# A nanobody against replication factor A protein 3

The starting design is a nanobody modelled against a largely helical face of replication factor A protein 3 from Polyporaceae.

Target sequence: MADHRSPRVNKALMANYPGQTVRLIAKLITFKDNIAIVEASDGGELEVRLLTDFNHASTYLEVIGQVVDERTIKMAQYVNLGDDVDMKLADQMVQIWHDARFTGVF

Starting nanobody: ELQLVESGGGLVQAGGSLTVSCAASGRGFSLYPLGWSRQAPGKERELVAVISSGGGALYADTVKGRFTISRDNAKNTLYLQMNSLKPEDTAMYYCAAINPNTNLPEYWGQGTQVTVSG

The predicted pose of the binder on its target:
Amino acid sequence: MADHRSPRVNKALMANYPGQTVRLIAKLITFKDNIAIVEASDGGELEVRLLTDFNHASTYLEVIGQVVDERTIKMAQYVNLGDDVDMKLADQMVQIWHDARFTGVF
Amino acid sequence: ELQLVESGGGLVQAGGSLTVSCAASGRGFSLYPLGWSRQAPGKERELVAVISSGGGALYADTVKGRFTISRDNAKNTLYLQMNSLKPEDTAMYYCAAINPNTNLPEYWGQGTQVTVSG
Repeated sequence: MADHRSPRVNKALMANYPGQTVRLIAKLITFKDNIAIVEASDGGELEVRLLTDFNHASTYLEVIGQVVDERTIKMAQYVNLGDDVDMKLADQMVQIWHDARFTGVF
Repeated sequence: ELQLVESGGGLVQAGGSLTVSCAASGRGFSLYPLGWSRQAPGKERELVAVISSGGGALYADTVKGRFTISRDNAKNTLYLQMNSLKPEDTAMYYCAAINPNTNLPEYWGQGTQVTVSG
């Protein structure tokens, strides 16, 4: 079963979750040879390692995967978010999620 | 899907209070986390407050202690009570319904203008 409670992260938070499954809002920058470079909601760049190809990926995605290190995620799945996402608001929601998890709001 | 309409904006003096409302039509209001954002002229839209479906609230640092978000699921209405208003609170205020799966705003209202003079 998918765990909807996986931590929602940006680039800066990756170091806090070694080996854990996280959810990341990302803008696809480049993709080649099963490796994508993405820009997270805080502007930080990450390497996303794919098990399968990105079929019909939109510009913005939610990546769900395991943290390999502070700059690298091994993707298990993704969700297309379309071509128009306000990344500043997305990053504010990441910050709220961490407050909400801590307080139990979400 | 939801349609959202804000109301209650207006001109208020610094130090004053104002409540803005967001009326929802459509299905599933009680299931959505909800939020208020604002946009001043020439600036990017910023998050002001969010409220969970269960009523838990979080606030931006710039409004903590002055603003209160609340919801009435029976009336399909979201509220923002704004106290101790400052000229820098002048903005168009937008309500949003948040997609609980992506944690991103999904439905937006058209906004209500709040202008704080003095």

Every binding verdict here comes from a predicted interface, so structures and outcomes alike are computed rather than measured. Numbering runs sequentially along each chain, with no antibody scheme.

The nanobody's Leu47, Val50, Ile98 and Trp108 cover target Leu89, Met93 and Ile96, while its Glu44 forms a salt bridge with target Lys88. CDR2 meets the target's tail at Val105 and Phe106, and the CDR3 backbone hydrogen-bonds to target Arg8.

## CDR3 and CDR2 around the target's helix and tail

After Asn101→Glu/Asn103→Tyr, the nanobody shows a predicted loss in affinity relative to the start. Asn101 had offered its backbone to target Arg8, and Asn103 had rested on Arg8 and Met93. The new design cannot be placed reliably, so its contacts give no explanation.

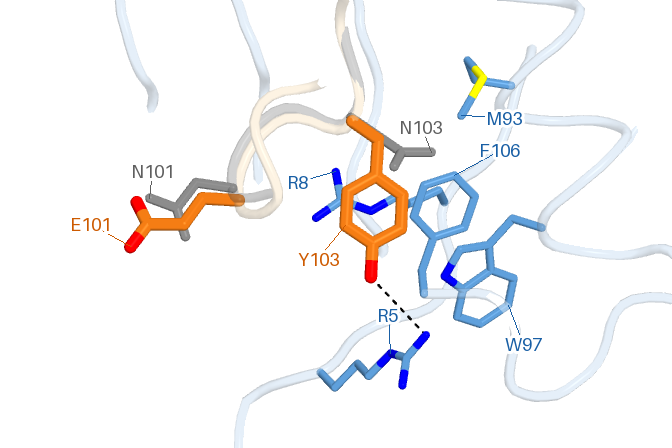
Asn101→Glu/Asn103→Tyr, with old side chains gray, new ones orange, and target residues including Arg8, Met93 and Trp97 blue. Here and below, any dashes link polar atoms that lie close in one sampled model; some don't hold up in repeat predictions, and the text doesn't count them.

The predicted affinity conferred by Asn103→Trp roughly equals that of the start, which stays in place. The indole keeps target Arg8 and Met93 and reaches Trp97 and Phe106, but the wider contact brings no clear benefit.

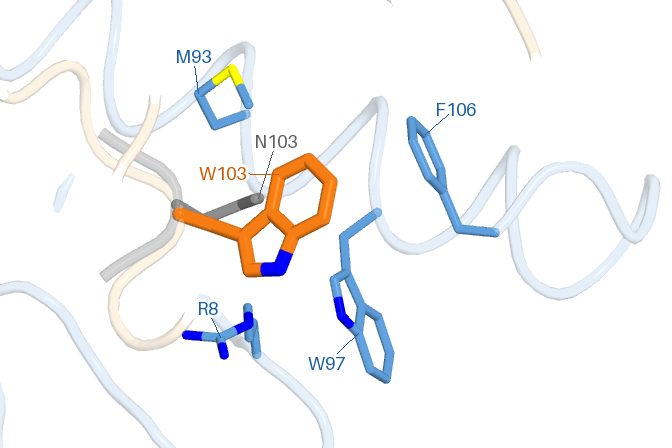
Asn103→Trp with target Arg8, Met93, Trp97 and Phe106.

For modelled binding, Ser52→Met is harmful. The small CDR2 serine lies against target Phe106, whereas methionine leaves no dependable docking, perhaps because it needs more room.

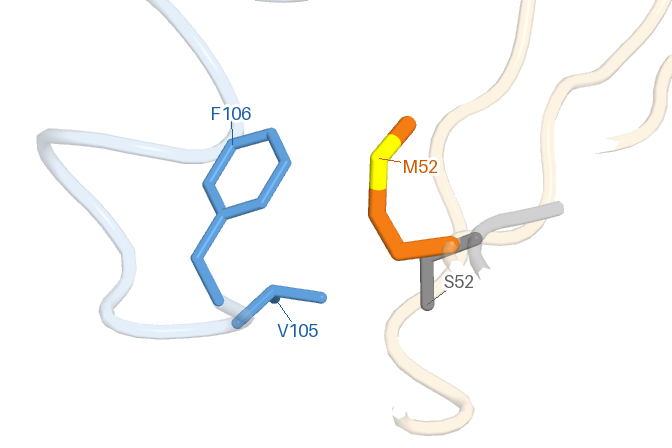
Ser52→Met with target Val105 and Phe106.

As a result of Pro105→Phe, predicted affinity increases. The CDR3 proline has no lasting partner, but phenylalanine lies across target Leu89 and Met93, probably burying more of this nonpolar helix face. Nanobody Leu104 gains target Val85, while Thr102 eases off Leu81. This becomes the best design so far.

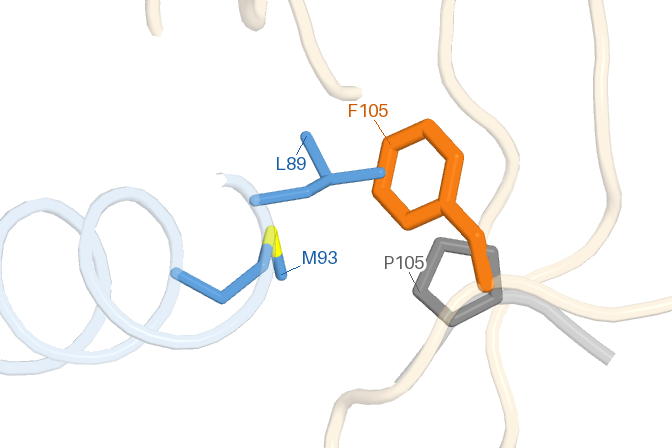
Pro105→Phe with target Leu89 and Met93.

After Gly56→Ser/Asn101→Glu/Asn103→Tyr/Glu106→Gly, computed affinity falls below that of the best design so far. Tyr103 adds target Trp97 and Phe106, but the nanobody shifts, and its Leu47 and Val50 leave target Met93. That lost packing may matter, though no single change can be blamed.

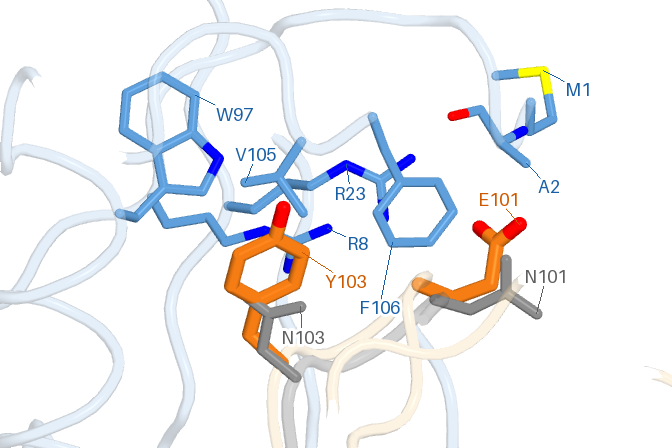
Asn101→Glu/Asn103→Tyr with target Arg8, Arg23, Trp97 and Phe106.

The expected affinity with Asn103→Tyr alone about matches the best design so far. Tyrosine hydrogen-bonds to target Arg5 and adds Trp97, Phe102 and Phe106. Meanwhile nanobody Leu58 loses target Ile96 and Ala100, possibly cancelling the gain. The change is not kept.

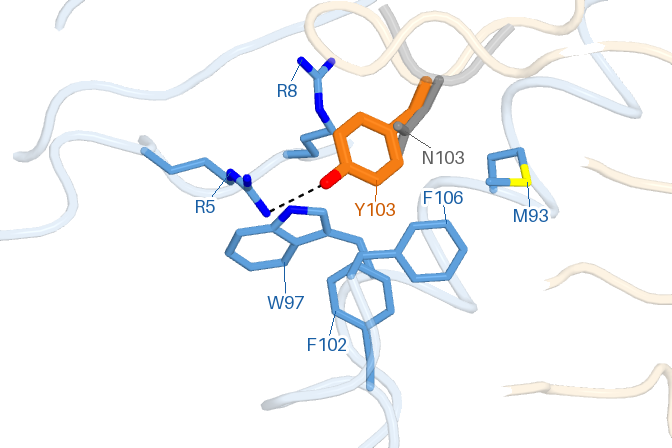
Asn103→Tyr with target Arg5, Trp97, Phe102 and Phe106.

## CDR2 beside the target's tail

For predicted binding, Ile51→Phe is detrimental. Isoleucine grazes target Phe106, while phenylalanine finds no stable partner. Neighbouring Ser52 also loses Phe106, suggesting an indirect effect on how the loop sits.

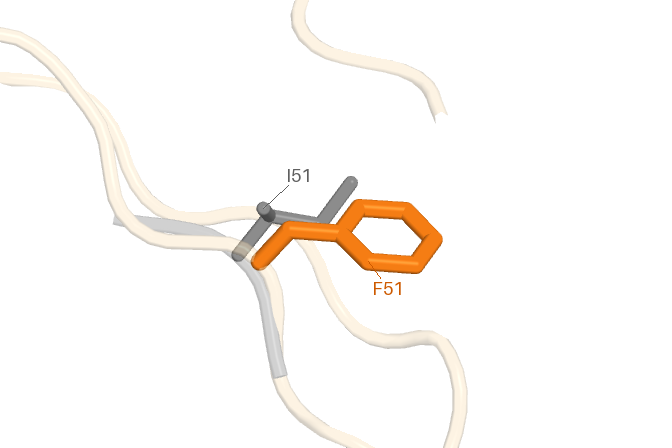
Ile51→Phe, with no target residue near enough to draw.

As a result of Ala57→Tyr, modelled affinity decreases. A glancing contact with target Val105 becomes one with Phe102. Nanobody Val50 and Ser52 lose target Phe106, and Leu47 loses Met93, which new packing on Phe102 apparently fails to repay.

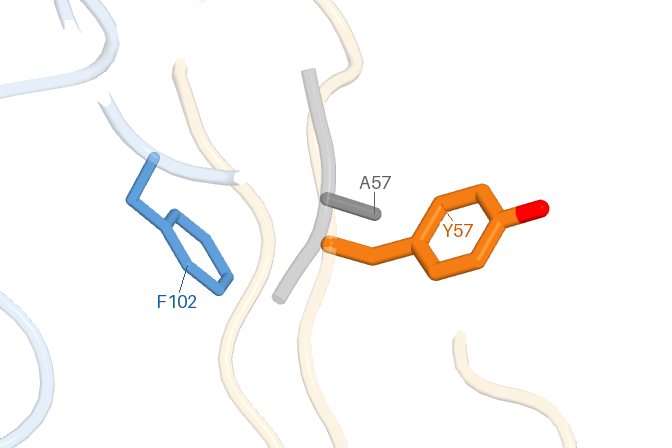
Ala57→Tyr with target Phe102.

## The hydrophobic centre and its flanking loops

After Pro33→Asp/Gly56→Tyr/Leu104→Phe/Phe105→Ile, the nanobody shows a large predicted loss in affinity. Three nonpolar contacts are altered together: Pro33 on target Phe106, Leu104 on target Leu81, Val85 and Ala90, and Phe105 on target Leu89 and Met93. No trustworthy complex emerges to show which matters most.

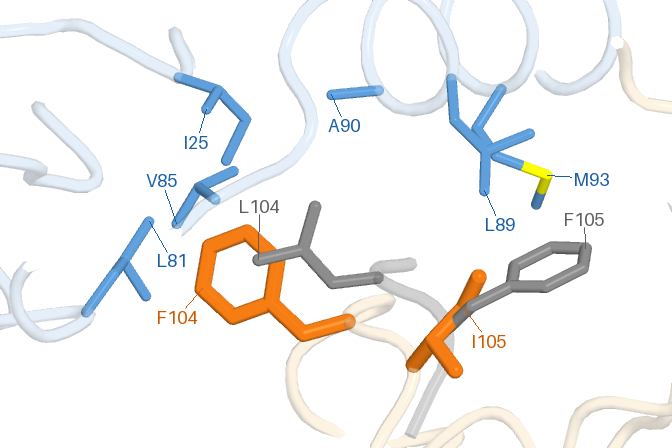
Leu104→Phe/Phe105→Ile laid onto the earlier pose, with target Leu81, Val85, Leu89 and Met93.

The computed affinity conferred by Ile98→Val trails far behind the best design so far. Valine still touches target Met93, but the nanobody moves and its Leu47 and Val50 lose that residue. Isoleucine's extra carbon may help seat the surrounding interface.

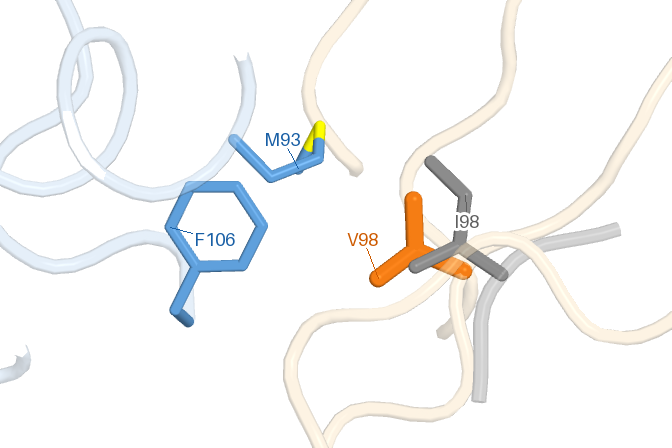
Ile98→Val with target Met93 and Phe106.

For predicted binding, Gly54→Ser/Gly56→Ser/Asn101→Arg/Asn103→Leu is beneficial. Nanobody Arg101 keeps its backbone bond to target Arg8 and adds a salt bridge with Glu62, despite lying against the like-charged Arg23. Leu103 retains target Arg8 and Met93 and brings a nonpolar surface to Trp97 and Phe106. The serines make little or no contact, so the CDR3 pair is the likelier cause, though neither is isolated. All four changes are carried forward.

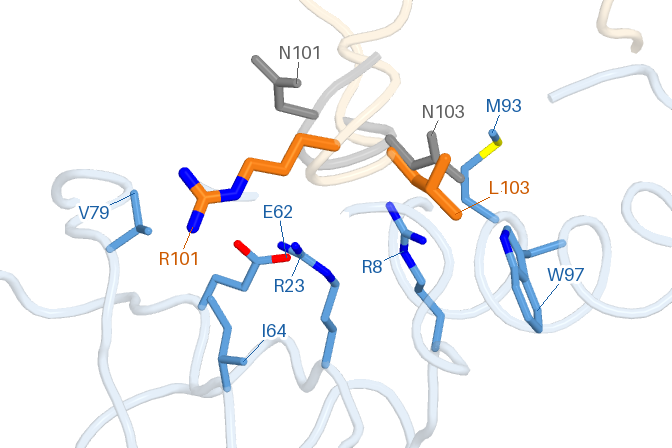
Asn101→Arg/Asn103→Leu with target Arg8, Arg23, Glu62, Met93 and Trp97.

## CDR3 between the target's strands and helix

After Ala57→Tyr/Thr102→His, expected affinity drops relative to this new best design. Where threonine only brushes the target, histidine hydrogen-bonds to Glu62 and presses against Val79 and Leu81. Tyr57 makes only faint contact, however, and nanobody Leu47 leaves target Leu89, Met93 and Ile96, apparently a poor trade.

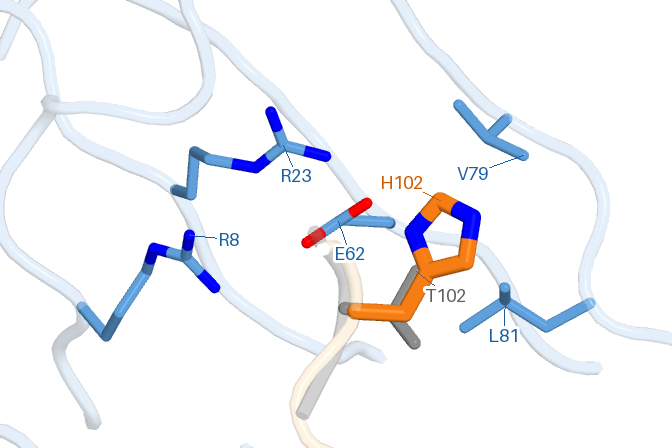
Thr102→His with target Glu62, Val79 and Leu81.

The predicted affinity conferred by Ile98→Val/Thr102→His trails that of the best design so far. Histidine makes the same new contacts and valine stays on target Met93, but nanobody Leu47 loses target Leu89, Met93 and its backbone bond to Gln92. Valine's earlier result makes it the likelier cause.

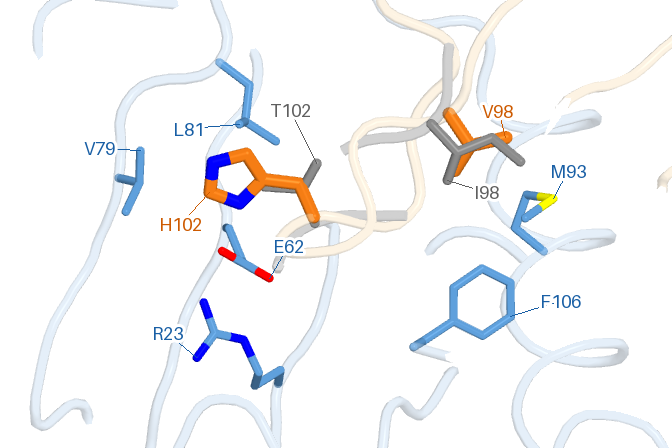
Ile98→Val/Thr102→His with target Glu62, Val79, Leu81 and Met93.

For modelled binding, Ser54→Gly/Arg101→Asn/Leu103→Asn/Phe105→Pro is very harmful. These reversions cost nanobody position 101 its salt bridge to target Glu62, position 103 its contact with Trp97, and position 105 its contact with Met93. This fits the view that the adopted CDR3 side chains matter as a group.

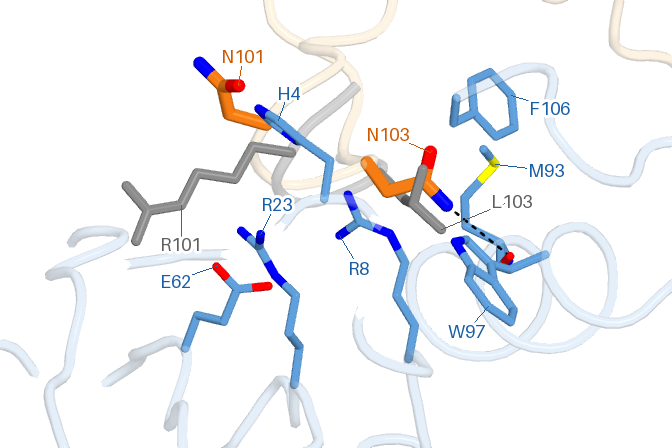
Arg101→Asn/Leu103→Asn with target Arg8, Glu62, Met93 and Trp97.

## CDR1 and its neighbouring loops

As a result of Pro33→Ile/Arg101→Asn/Leu103→Asn/Phe105→Pro, computed affinity decreases sharply. Pro33 had rested on target Phe106, and the new design has no reliable placement. The same CDR3 reversions have just accompanied a large loss, so little can be inferred about isoleucine.

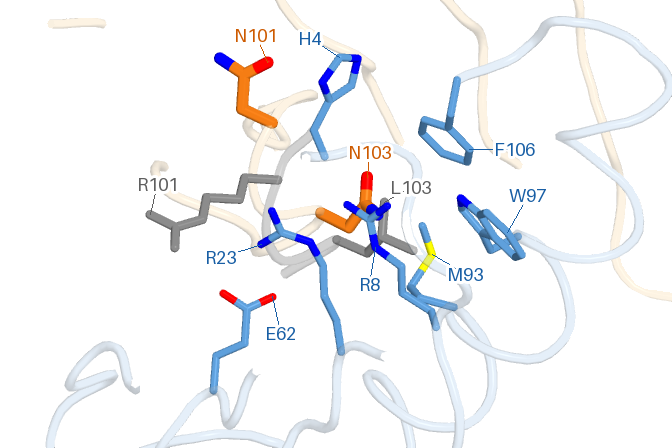
Arg101→Asn/Leu103→Asn laid onto the earlier pose, with target Arg8, Glu62, Met93 and Trp97.

After Tyr32→Asn/Ile98→Val, the nanobody is predicted to lose affinity. Neither residue at position 32 holds a target contact, and valine still meets target Met93. The contacts do not explain the loss, though it agrees with the other Val98 designs.

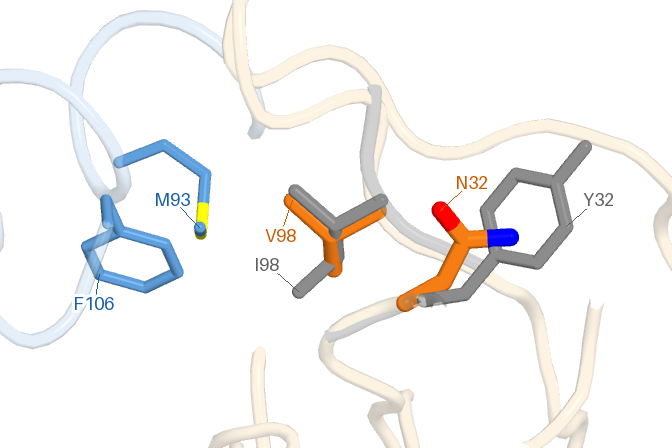
Tyr32→Asn/Ile98→Val with target Met93 and Phe106.

The predicted affinity conferred by Pro33→Leu/Ala57→Tyr exceeds that of the best design so far. Proline reaches only target Phe106, while leucine spans Phe102, Val105 and Phe106. Tyr57 merely skims the tail. Nanobody Ser56 gains a hydrogen bond to the backbone of target Arg101, although Leu47 loses target Leu89 and Met93. Since Tyr57 fared poorly before, leucine's coverage of the nonpolar tail plausibly drives the gain, but it is never tested alone. Both changes are kept.

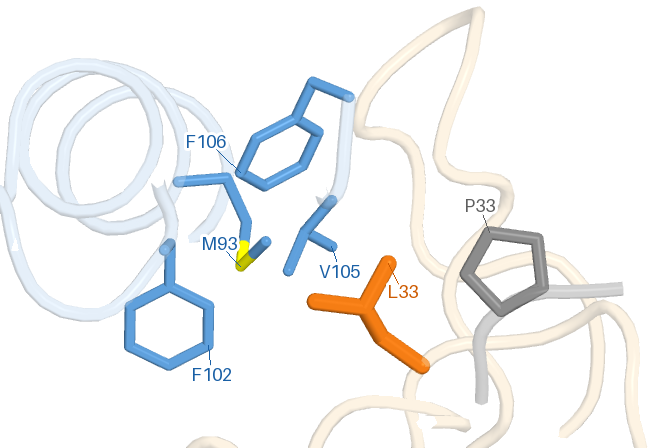
Pro33→Leu with target Met93, Phe102, Val105 and Phe106.

## The whole interface

This last design is the best overall, with predicted binding far better than the start. It carries Pro33→Leu/Gly54→Ser/Gly56→Ser/Ala57→Tyr/Asn101→Arg/Asn103→Leu/Pro105→Phe.

Final nanobody: ELQLVESGGGLVQAGGSLTVSCAASGRGFSLYLLGWSRQAPGKERELVAVISSSGSYLYADTVKGRFTISRDNAKNTLYLQMNSLKPEDTAMYYCAAINPRTLLFEYWGQGTQVTVSG

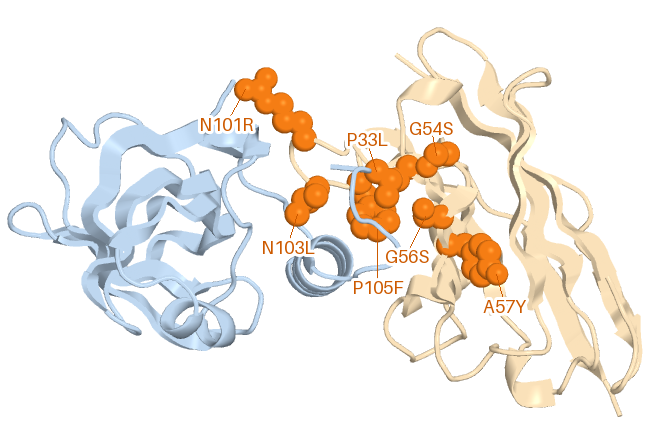
The final complex, with the target pale blue, the nanobody pale orange, and side chains that differ from the start as orange spheres.

The predictions favor nonpolar coverage of two adjoining target patches. On the helix around Leu89 and Met93, they favor the nanobody's aromatic Phe105 and branched Ile98, each supported by a single change, alongside framework Trp108. On the tail around target Phe102, Val105 and Phe106, they favor nanobody Leu33 and a small Ser52, with Leu103 bridging helix and tail.

Polar contacts line the edges: nanobody Glu44 pairs with target Lys88, Ser56 bonds to the tail's backbone, and nanobody Arg101 keeps its backbone bond to target Arg8, though its salt bridge is absent from the final model. Leu33, Ser56, Arg101 and Leu103 are supported only in combinations.

The predictions argue against shortening nanobody Ile98, or placing phenylalanine at 51 or methionine at 52. Every design that introduces Glu101 or gives up Phe105 also fares worse, always alongside other changes. Large aromatics at 103 touch more of the target without a computed gain, so a new contact is best judged by how the whole interface responds.